Scientist: The target is the Rho-binding antiterminator from Bacteroidota: MKREPYHPISCDFHSELELLAMRGTACEIVYLDEKDQTRTITDQIADLYTRRKEEFLLLRNGLTIRLDRLVSVNGMALKNYC

The starting nanobody, numbered sequentially, is: QVQLQESGGGLVQAGGSLRLSCAASAAIDSDYVMGWYRQAPGKERAAAAAARGGRTIYAADSVKGRFTISRDNAKNTVYLQMNSLKPEDTAVYYCAAEGEEPVVDPYWGQGTQVTVSS

The two are predicted to dock like this:
């Protein structure tokens, strides 16, 4: 079992995710999966939440993504914000 | 590893009500997401309702006001109360529980069939 420490994302990026979740619009989400491979999915963000000091999003399809695994959302890149 | 067992599905007339139950094999922390997903014939499985910390965190537009998710942590059970059922609610309903990994699909139950006749 390999669990990397959580590195919080920027406040500005988090605020953008909050807006997208509130609007309920489908987003193009690029993320690193558990094998560090880049994946792309288009889905709605069902919720944003914190669990044990780690921040997550839940997609409507059931996938959960810890926010530091995100690469970009709707072309907004996460890189260089931590 | 958590096993989920759904029950309560069946045949019901349009306008009717049905209550689904999902029993977990072990206690799931209330801070973890649990939910109900459904898959109609020819469609992808998608969330109907989800809850975390005793609150509904998501309900699909197609079921808002008709479906209510609730959770009994003492019994390790989550419920879906379905009211005002419509034929388009016909689907296999799956219970799901959030996994532990940073990026993960949920643990899935085996599914229970709900059929709504007109």
């Amino acid at each position: 079992m390999k669990r990397e420490p959580y590195h919080p994302i920027s406040c500005d990026f988090h605020s953008e995710l909050e807006l997208l979740a509130m609007r309920g619009t489908a987003c193009e989400i690029v993320y690193l999966d558990e094998k560090d491979q880049t994946r792309t999915i288009t889905d709605q963000i069902a919720d944003l939440y914190t669990r044990r000091k780690e921040e997550f999003l839940l997609l409507r399809n059931g996938l959960t993504i810890r926010l530091d695994r995100l690469v970009s959302v709707n072309g907004m890149a996460l890189k260089n914000y931590c | 590893q958590v096993q989920l067992q759904e029950s309560g599905g069946g045949l019901v007339q349009a306008g009717g009500s049905l209550r689904l139950s999902c029993a977990a094999s072990a206690a799931i922390d209330s801070d973890y997401v649990m939910g109900w997903y459904r898959q109609a014939p020819g469609k992808e499985r998608a969330a109907a309702a989800a809850a975390r910390g005793g609150r509904t965190i998501y309900a699909a537009d197609s079921v808002k006001g008709r479906f209510t998710i609730s959770r009994d942590n003492a019994k390790n059970t989550v419920y879906l109360q379905m009211n005002s059922l419509k034929p388009e609610d016909t689907a296999v309903y799956y219970c799901a529980a959030e996994g532990e990994e940073p990026v993960v699909d949920p643990y899935w139950g085996q599914g229970t069939q709900v059929t709504v006749s007109s």

Colleague: Every structure here is predicted, and each verdict on binding is computed from those structures rather than measured.

Scientist: Take Arg52→Tyr + Pro106→Asn. The binder's Arg52, in CDR2, lies against the target's Tyr49 and hydrogen-bonds to its Thr50 backbone, while Pro106, in CDR3, rests on target Gly62. Does this pair gain affinity?

Colleague: No, predicted affinity falls, so the starting design remains the parent. The mutant has no reliable placement on the target. Tyrosine may fail to reproduce arginine's hydrogen bond, but either mutation could be responsible.

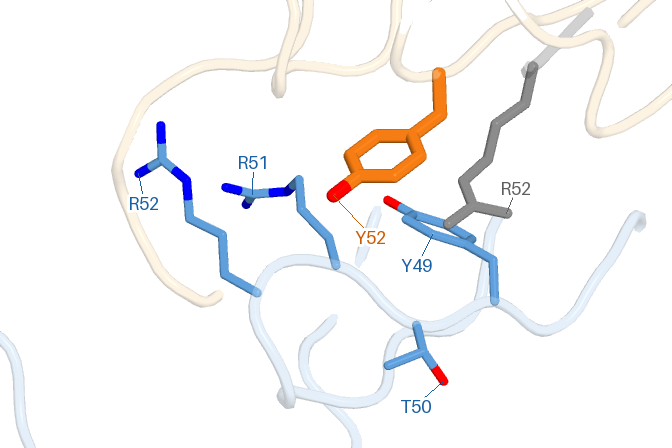
Binder Arg52→Tyr near target Tyr49, Thr50, Arg51 and Arg52, with the old side chain gray, the new one orange and target residues blue. The close-ups each come from a single predicted structure, whose polar contacts are dashed; some don't hold up in repeat predictions, and the text doesn't count them.

Scientist: Does Tyr32→Val + Pro106→Ile make the binder stickier? Tyr32, in CDR1, leans on and hydrogen-bonds to target Arg51, and Pro106 has that Gly62 contact.

Colleague: No, it is predicted to be much less sticky, with no trustworthy pose. Valine is short and has no hydroxyl to offer Arg51, and isoleucine removes proline's restraint on the loop. Both could contribute.

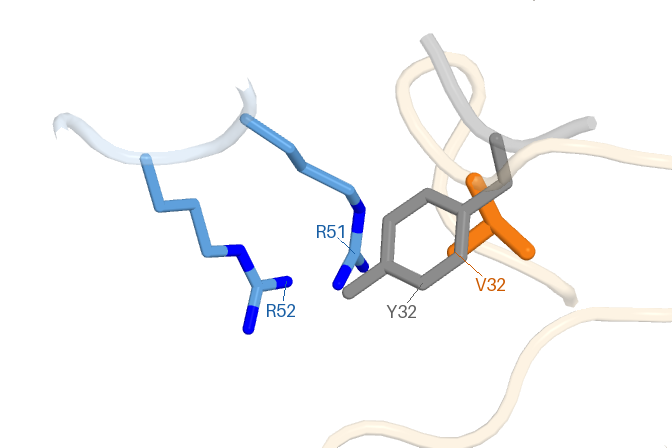
Binder Tyr32→Val beside target Arg51 and Arg52.

Scientist: Tyr58, in CDR2, touches target Ala46 and hydrogen-bonds to target Arg60. Does Tyr58→Arg do anything to binding?

Colleague: Yes, it weakens predicted binding, and the pose becomes uncertain. The likely trouble is that a hydrogen-bond partner for Arg60 gives way to a positive charge that would repel it.

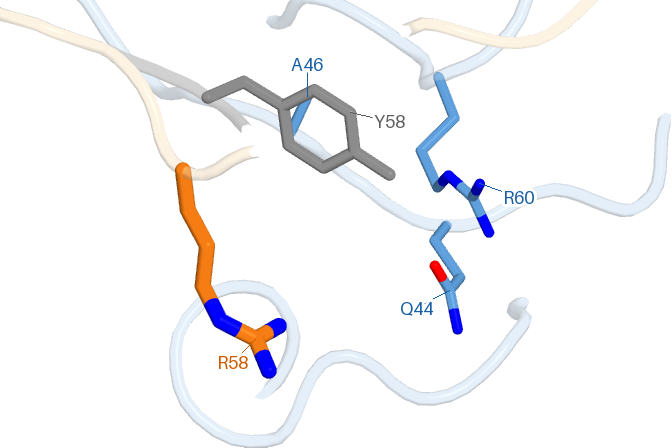
Binder Tyr58→Arg near target Gln44, Ala46 and Arg60.

Scientist: Gly99, in CDR3, only grazes target Arg51. Up, down or flat after Gly99→Lys?

Colleague: Sharply down in the prediction, with no dependable pose. Lysine might crowd or repel Arg51, or the loop may need a backbone shape that glycine adopts most easily.

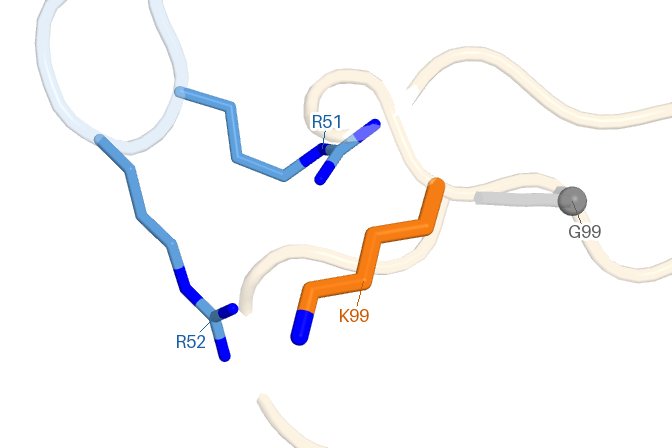
Binder Gly99→Lys, laid onto the parent's pose, near target Arg51 and Arg52.

Scientist: Tyr32→Trp alone swaps the ring that meets target Arg51. True or false: this mutant binds less tightly than the parent.

Colleague: True, it is predicted to bind less tightly, and its placement is unclear. An aromatic ring is evidently not enough here, and tryptophan may be too broad to fit.

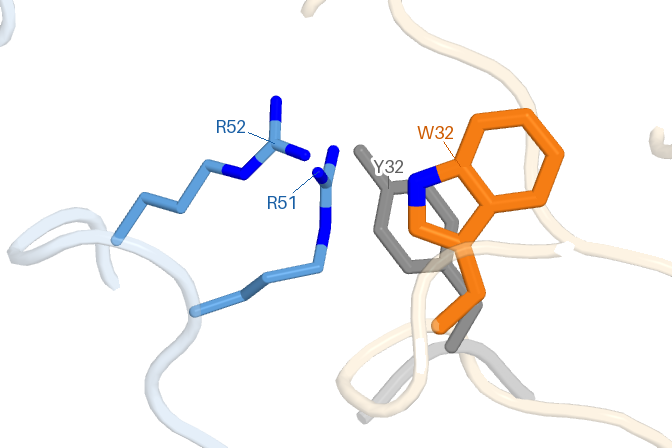
Binder Tyr32→Trp beside target Arg51 and Arg52.

Scientist: Consider Val33→Ile + Glu98→Lys + Val104→Pro. Val33, in CDR1, touches target Tyr49. In CDR3, Glu98 forms a salt bridge with target Arg51, hydrogen-bonds to Tyr49 and touches Thr64, and Val104 bonds to that threonine through its backbone. Does affinity improve?

Colleague: No, predicted affinity drops steeply, and no convincing complex emerges. Lysine reverses the charge facing Arg51, and proline lacks the backbone NH that could bond to Thr64. Both are suspects, though none of the three mutations is isolated.

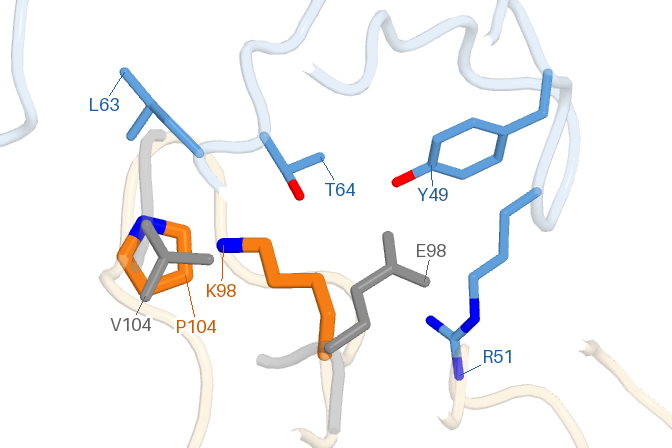
Binder Glu98→Lys + Val104→Pro near target Tyr49, Arg51, Leu63 and Thr64.

Scientist: Is Val33→Pro + Arg52→Thr + Gly54→Asp any stickier? The binder's Val33 and Arg52 both touch target Tyr49, with Arg52 also reaching the Thr50 backbone. Gly54, in CDR2, has no lasting contact.

Colleague: No, it is expected to be far less sticky, and the pose is unresolved. Threonine probably cannot reach as arginine does, and proline could distort the strand leaving CDR1, but the blame can't be divided.

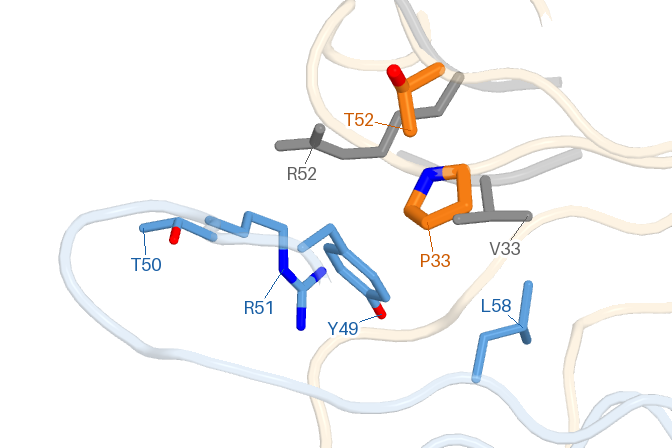
Binder Val33→Pro + Arg52→Thr near target Tyr49, Thr50, Arg51 and Leu58.

Scientist: Val104 uses its backbone to hydrogen-bond with target Thr64. Does Val104→Thr affect binding at all?

Colleague: Yes, it greatly strengthens predicted binding, and this mutant becomes the parent. The same backbone bonds persist, so the contacts don't explain the gain. Threonine keeps valine's shape while adding a hydroxyl, which may better suit the polar Thr64.

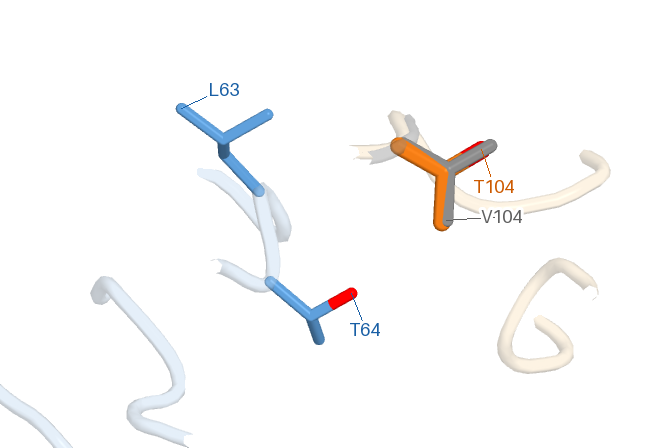
Binder Val104→Thr beside target Leu63 and Thr64.

Scientist: Up, down or flat for Tyr32→Arg + Pro102→Asn? Tyr32 still bonds to target Arg51. Pro102, in CDR3, lies against target Arg3 and Arg66, pairing backbones with the latter.

Colleague: Flat, as predicted binding goes, so the parent stays. Asn102 keeps that pairing and adds hydrogen bonds to target Arg3, Arg66 and Glu34. Arg32 touches target Arg51 but trades the hydrogen bond for a nearby like charge. The binder's Asp29 gains a salt bridge to Arg51, while its framework Ala47 lets go of target Arg60. Gains and losses may simply cancel.

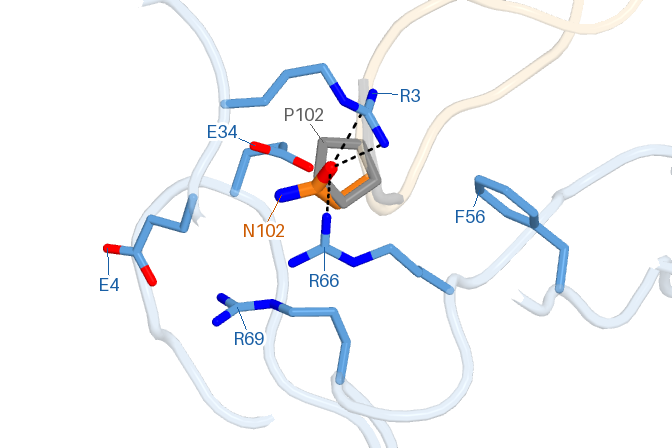
Binder Pro102→Asn near target Arg3, Glu34, Arg66 and Arg69.

Scientist: Now Asp29→Glu + Thr104→Ser. In this parent, Asp29 of CDR1 has no consistent contact, and Thr104 has its backbone bonds to target Thr64. True or false: the mutant binds less tightly.

Colleague: False, it is predicted to bind more tightly and takes over as parent. Glu29 forms a salt bridge with the target's Arg52, plausibly thanks to its extra length. Ser104 keeps the backbone bonds and adds a side-chain hydrogen bond to Thr64. Either or both could supply the gain.

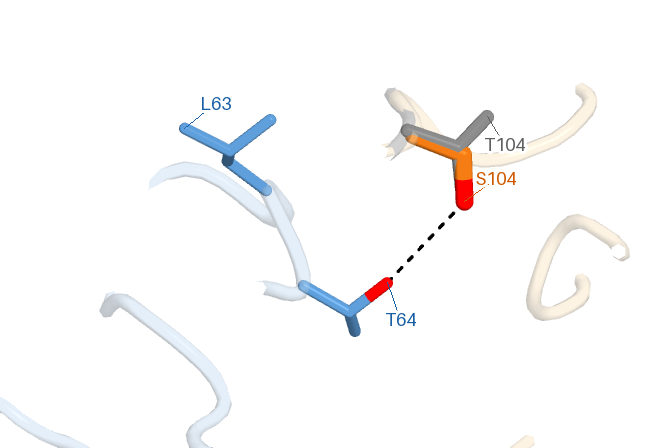
Binder Thr104→Ser beside target Leu63 and Thr64.

Scientist: Is Tyr32→Lys + Glu100→Asp + Asp105→Glu a gain in affinity? Tyr32 bonds to target Arg51 and now also touches target Arg52. In CDR3, the Glu100 backbone bonds to target Arg3, and Asp105 just brushes target Leu63.

Colleague: Yes, predicted affinity improves, and all three carry forward. Asp100 and Glu105 keep their predecessors' contacts. Lys32 lies against Arg51 despite the like charge, and the binder's Glu29 and Asp31 both gain salt bridges to that arginine, while Glu98 loses its own. Binder Val33 picks up target Leu58, and Ala47 releases target Arg60. The CDR1 acids may more than offset the lysine's charge, but no single mutation can be credited.

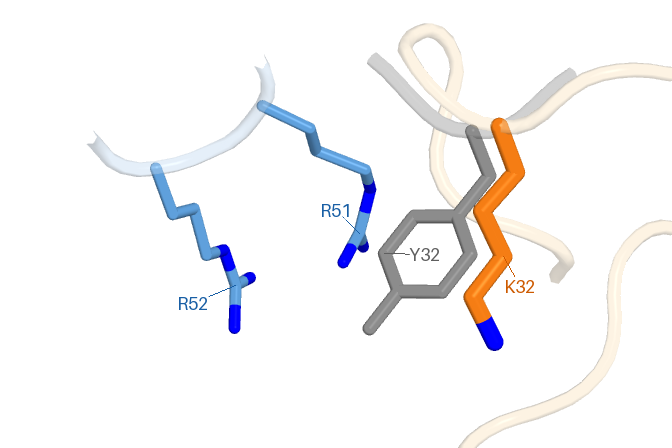
Binder Tyr32→Lys beside target Arg51 and Arg52.

Scientist: Does Glu29→Arg + Lys32→Arg + Pro106→Arg make it stickier? Glu29 bridges the target's Arg51 and Arg52, Lys32 lies along Arg51, and Pro106 rests on target Gly62.

Colleague: No, the prediction is much less sticky. Arg106 finds hydrogen bonds to target Gly62 and Thr64, and binder Glu98 regains Arg51. But Arg29 and Arg32 face the target's arginines with like charges, and the salt bridges from positions 29 and 31 disappear. Since Arg32 was tolerated in an earlier pair, the charge reversal at 29 seems a likelier culprit.

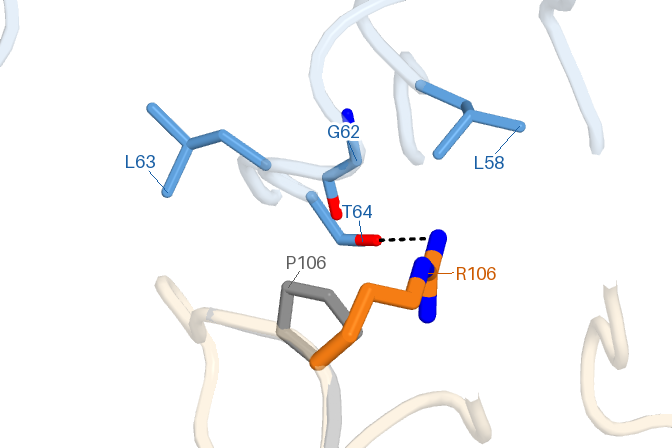
Binder Pro106→Arg near target Leu58, Gly62, Leu63 and Thr64.

Scientist: Ser104 holds target Thr64 through both backbone and side chain. Does Ser104→Leu change anything?

Colleague: Yes, it severely weakens predicted binding. Only the backbone-to-backbone bond with Thr64 survives, and the binder's Glu101 and Val103 lose contacts with target Glu34. Leucine has no hydroxyl, and its bulk probably shifts this stretch of CDR3.

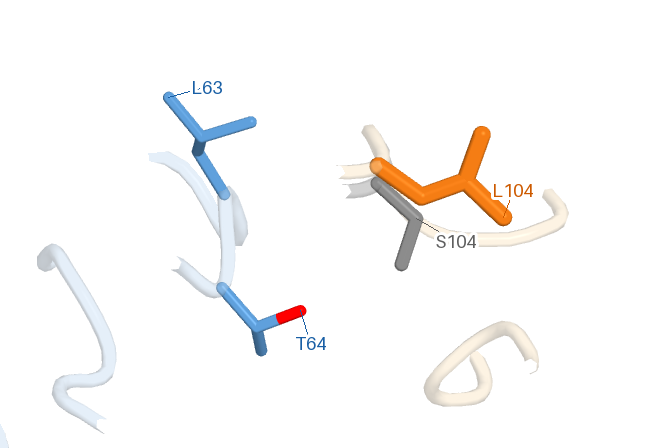
Binder Ser104→Leu beside target Leu63 and Thr64.

Scientist: Up, down or flat with Pro102→Tyr + Pro106→Ser? Pro102 now touches target Arg3, Glu34 and Arg66, and Pro106 still meets target Gly62.

Colleague: Far down, by prediction. Tyr102 reaches further, to target Glu4 and Arg69, and Ser106 bonds to the Gly62 backbone. Yet binder Ser104 loses its side-chain bond to Thr64, and framework Tyr37 loses a bond to Gly62. Removing two prolines may loosen the loop, so added contacts need not mean a better fit.

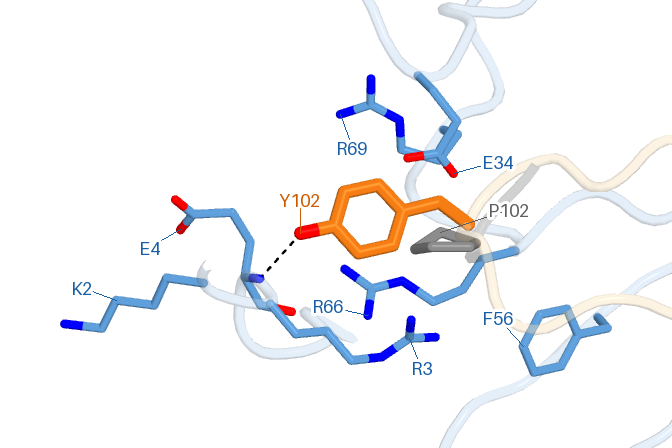
Binder Pro102→Tyr near target Arg3, Glu4, Glu34, Arg66 and Arg69.

Scientist: Take Lys32→Trp + Pro102→Leu + Ser104→Tyr, which replace residues touching target Arg51, Arg66 and Thr64 respectively. True or false: it binds less tightly than the parent.

Colleague: True, it is expected to bind far less tightly. Trp32 hardly reaches Arg51, and Tyr104 keeps only the backbone pairing with Thr64, although Leu102 holds its contacts and adds target Arg69. Binder Val33 and Arg52 lose their hold on target Leu58 and Tyr49, respectively. Bulk at 32 and 104 is the probable problem, in line with the single mutants there.

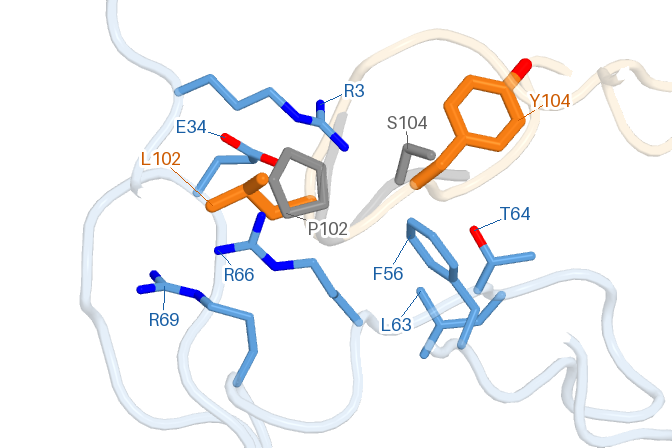
Binder Pro102→Leu + Ser104→Tyr near target Arg3, Glu34, Thr64, Arg66 and Arg69.

Scientist: Does Lys32→Gly + Glu101→Asp gain affinity? Lys32 lies against target Arg51, and Glu101, in CDR3, touches target Glu34 despite their shared charge.

Colleague: No, predicted affinity falls a long way, and the mutant cannot be placed with confidence. Glycine offers Arg51 no side chain and may slacken CDR1, while the shorter aspartate could sit differently against Glu34. The two effects can't be separated.

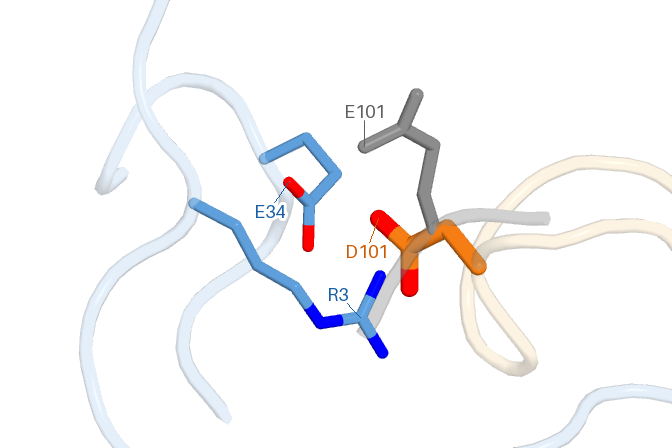
Binder Glu101→Asp, laid onto the parent's pose, near target Arg3 and Glu34.

Scientist: Which design comes out best overall?

Colleague: The current parent, carrying Asp29→Glu + Tyr32→Lys + Glu100→Asp + Val104→Ser + Asp105→Glu. It is predicted to bind far better than the start, with a confidently modelled interface. Its sequence is: QVQLQESGGGLVQAGGSLRLSCAASAAIESDKVMGWYRQAPGKERAAAAAARGGRTIYAADSVKGRFTISRDNAKNTVYLQMNSLKPEDTAVYYCAAEGDEPVSEPYWGQGTQVTVSS

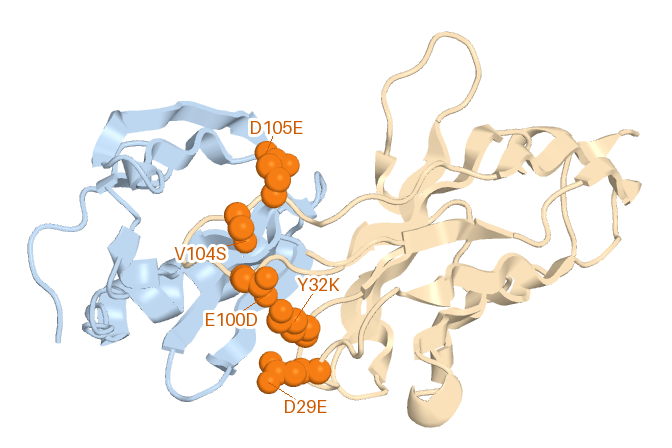
The final complex, with the target pale blue, the binder pale orange and the side chains that differ from the start as orange spheres.

Scientist: So what does this target want from a binder?

Colleague: The predictions favor a CDR3 whose backbone, at positions 102 and 104, pairs with target Arg66 and Thr64, with Val103 between them against target Tyr31, Ile65 and Arg69. Position 104 does best with a small hydroxyl-bearing side chain, serine or threonine. In CDR1 they favor acids at 29 and 31 facing the target's Arg51 and Arg52, with lysine or tyrosine at 32 lying along Arg51.

They also favor keeping the binder's Val33, Arg52 and Glu98 around target Tyr49, Tyr58 against target Arg60, and Tyr37 and Pro106 at target Gly62. Among these, only Tyr58 is tested alone, and Tyr37 is never varied. They disfavor bulk at 104, tryptophan at 32, lysine at 99 and arginine at 58. On weaker evidence from combined mutations, they also disfavor very small residues at 32, proline at 104 and turning the acids at 29 or 98 positive.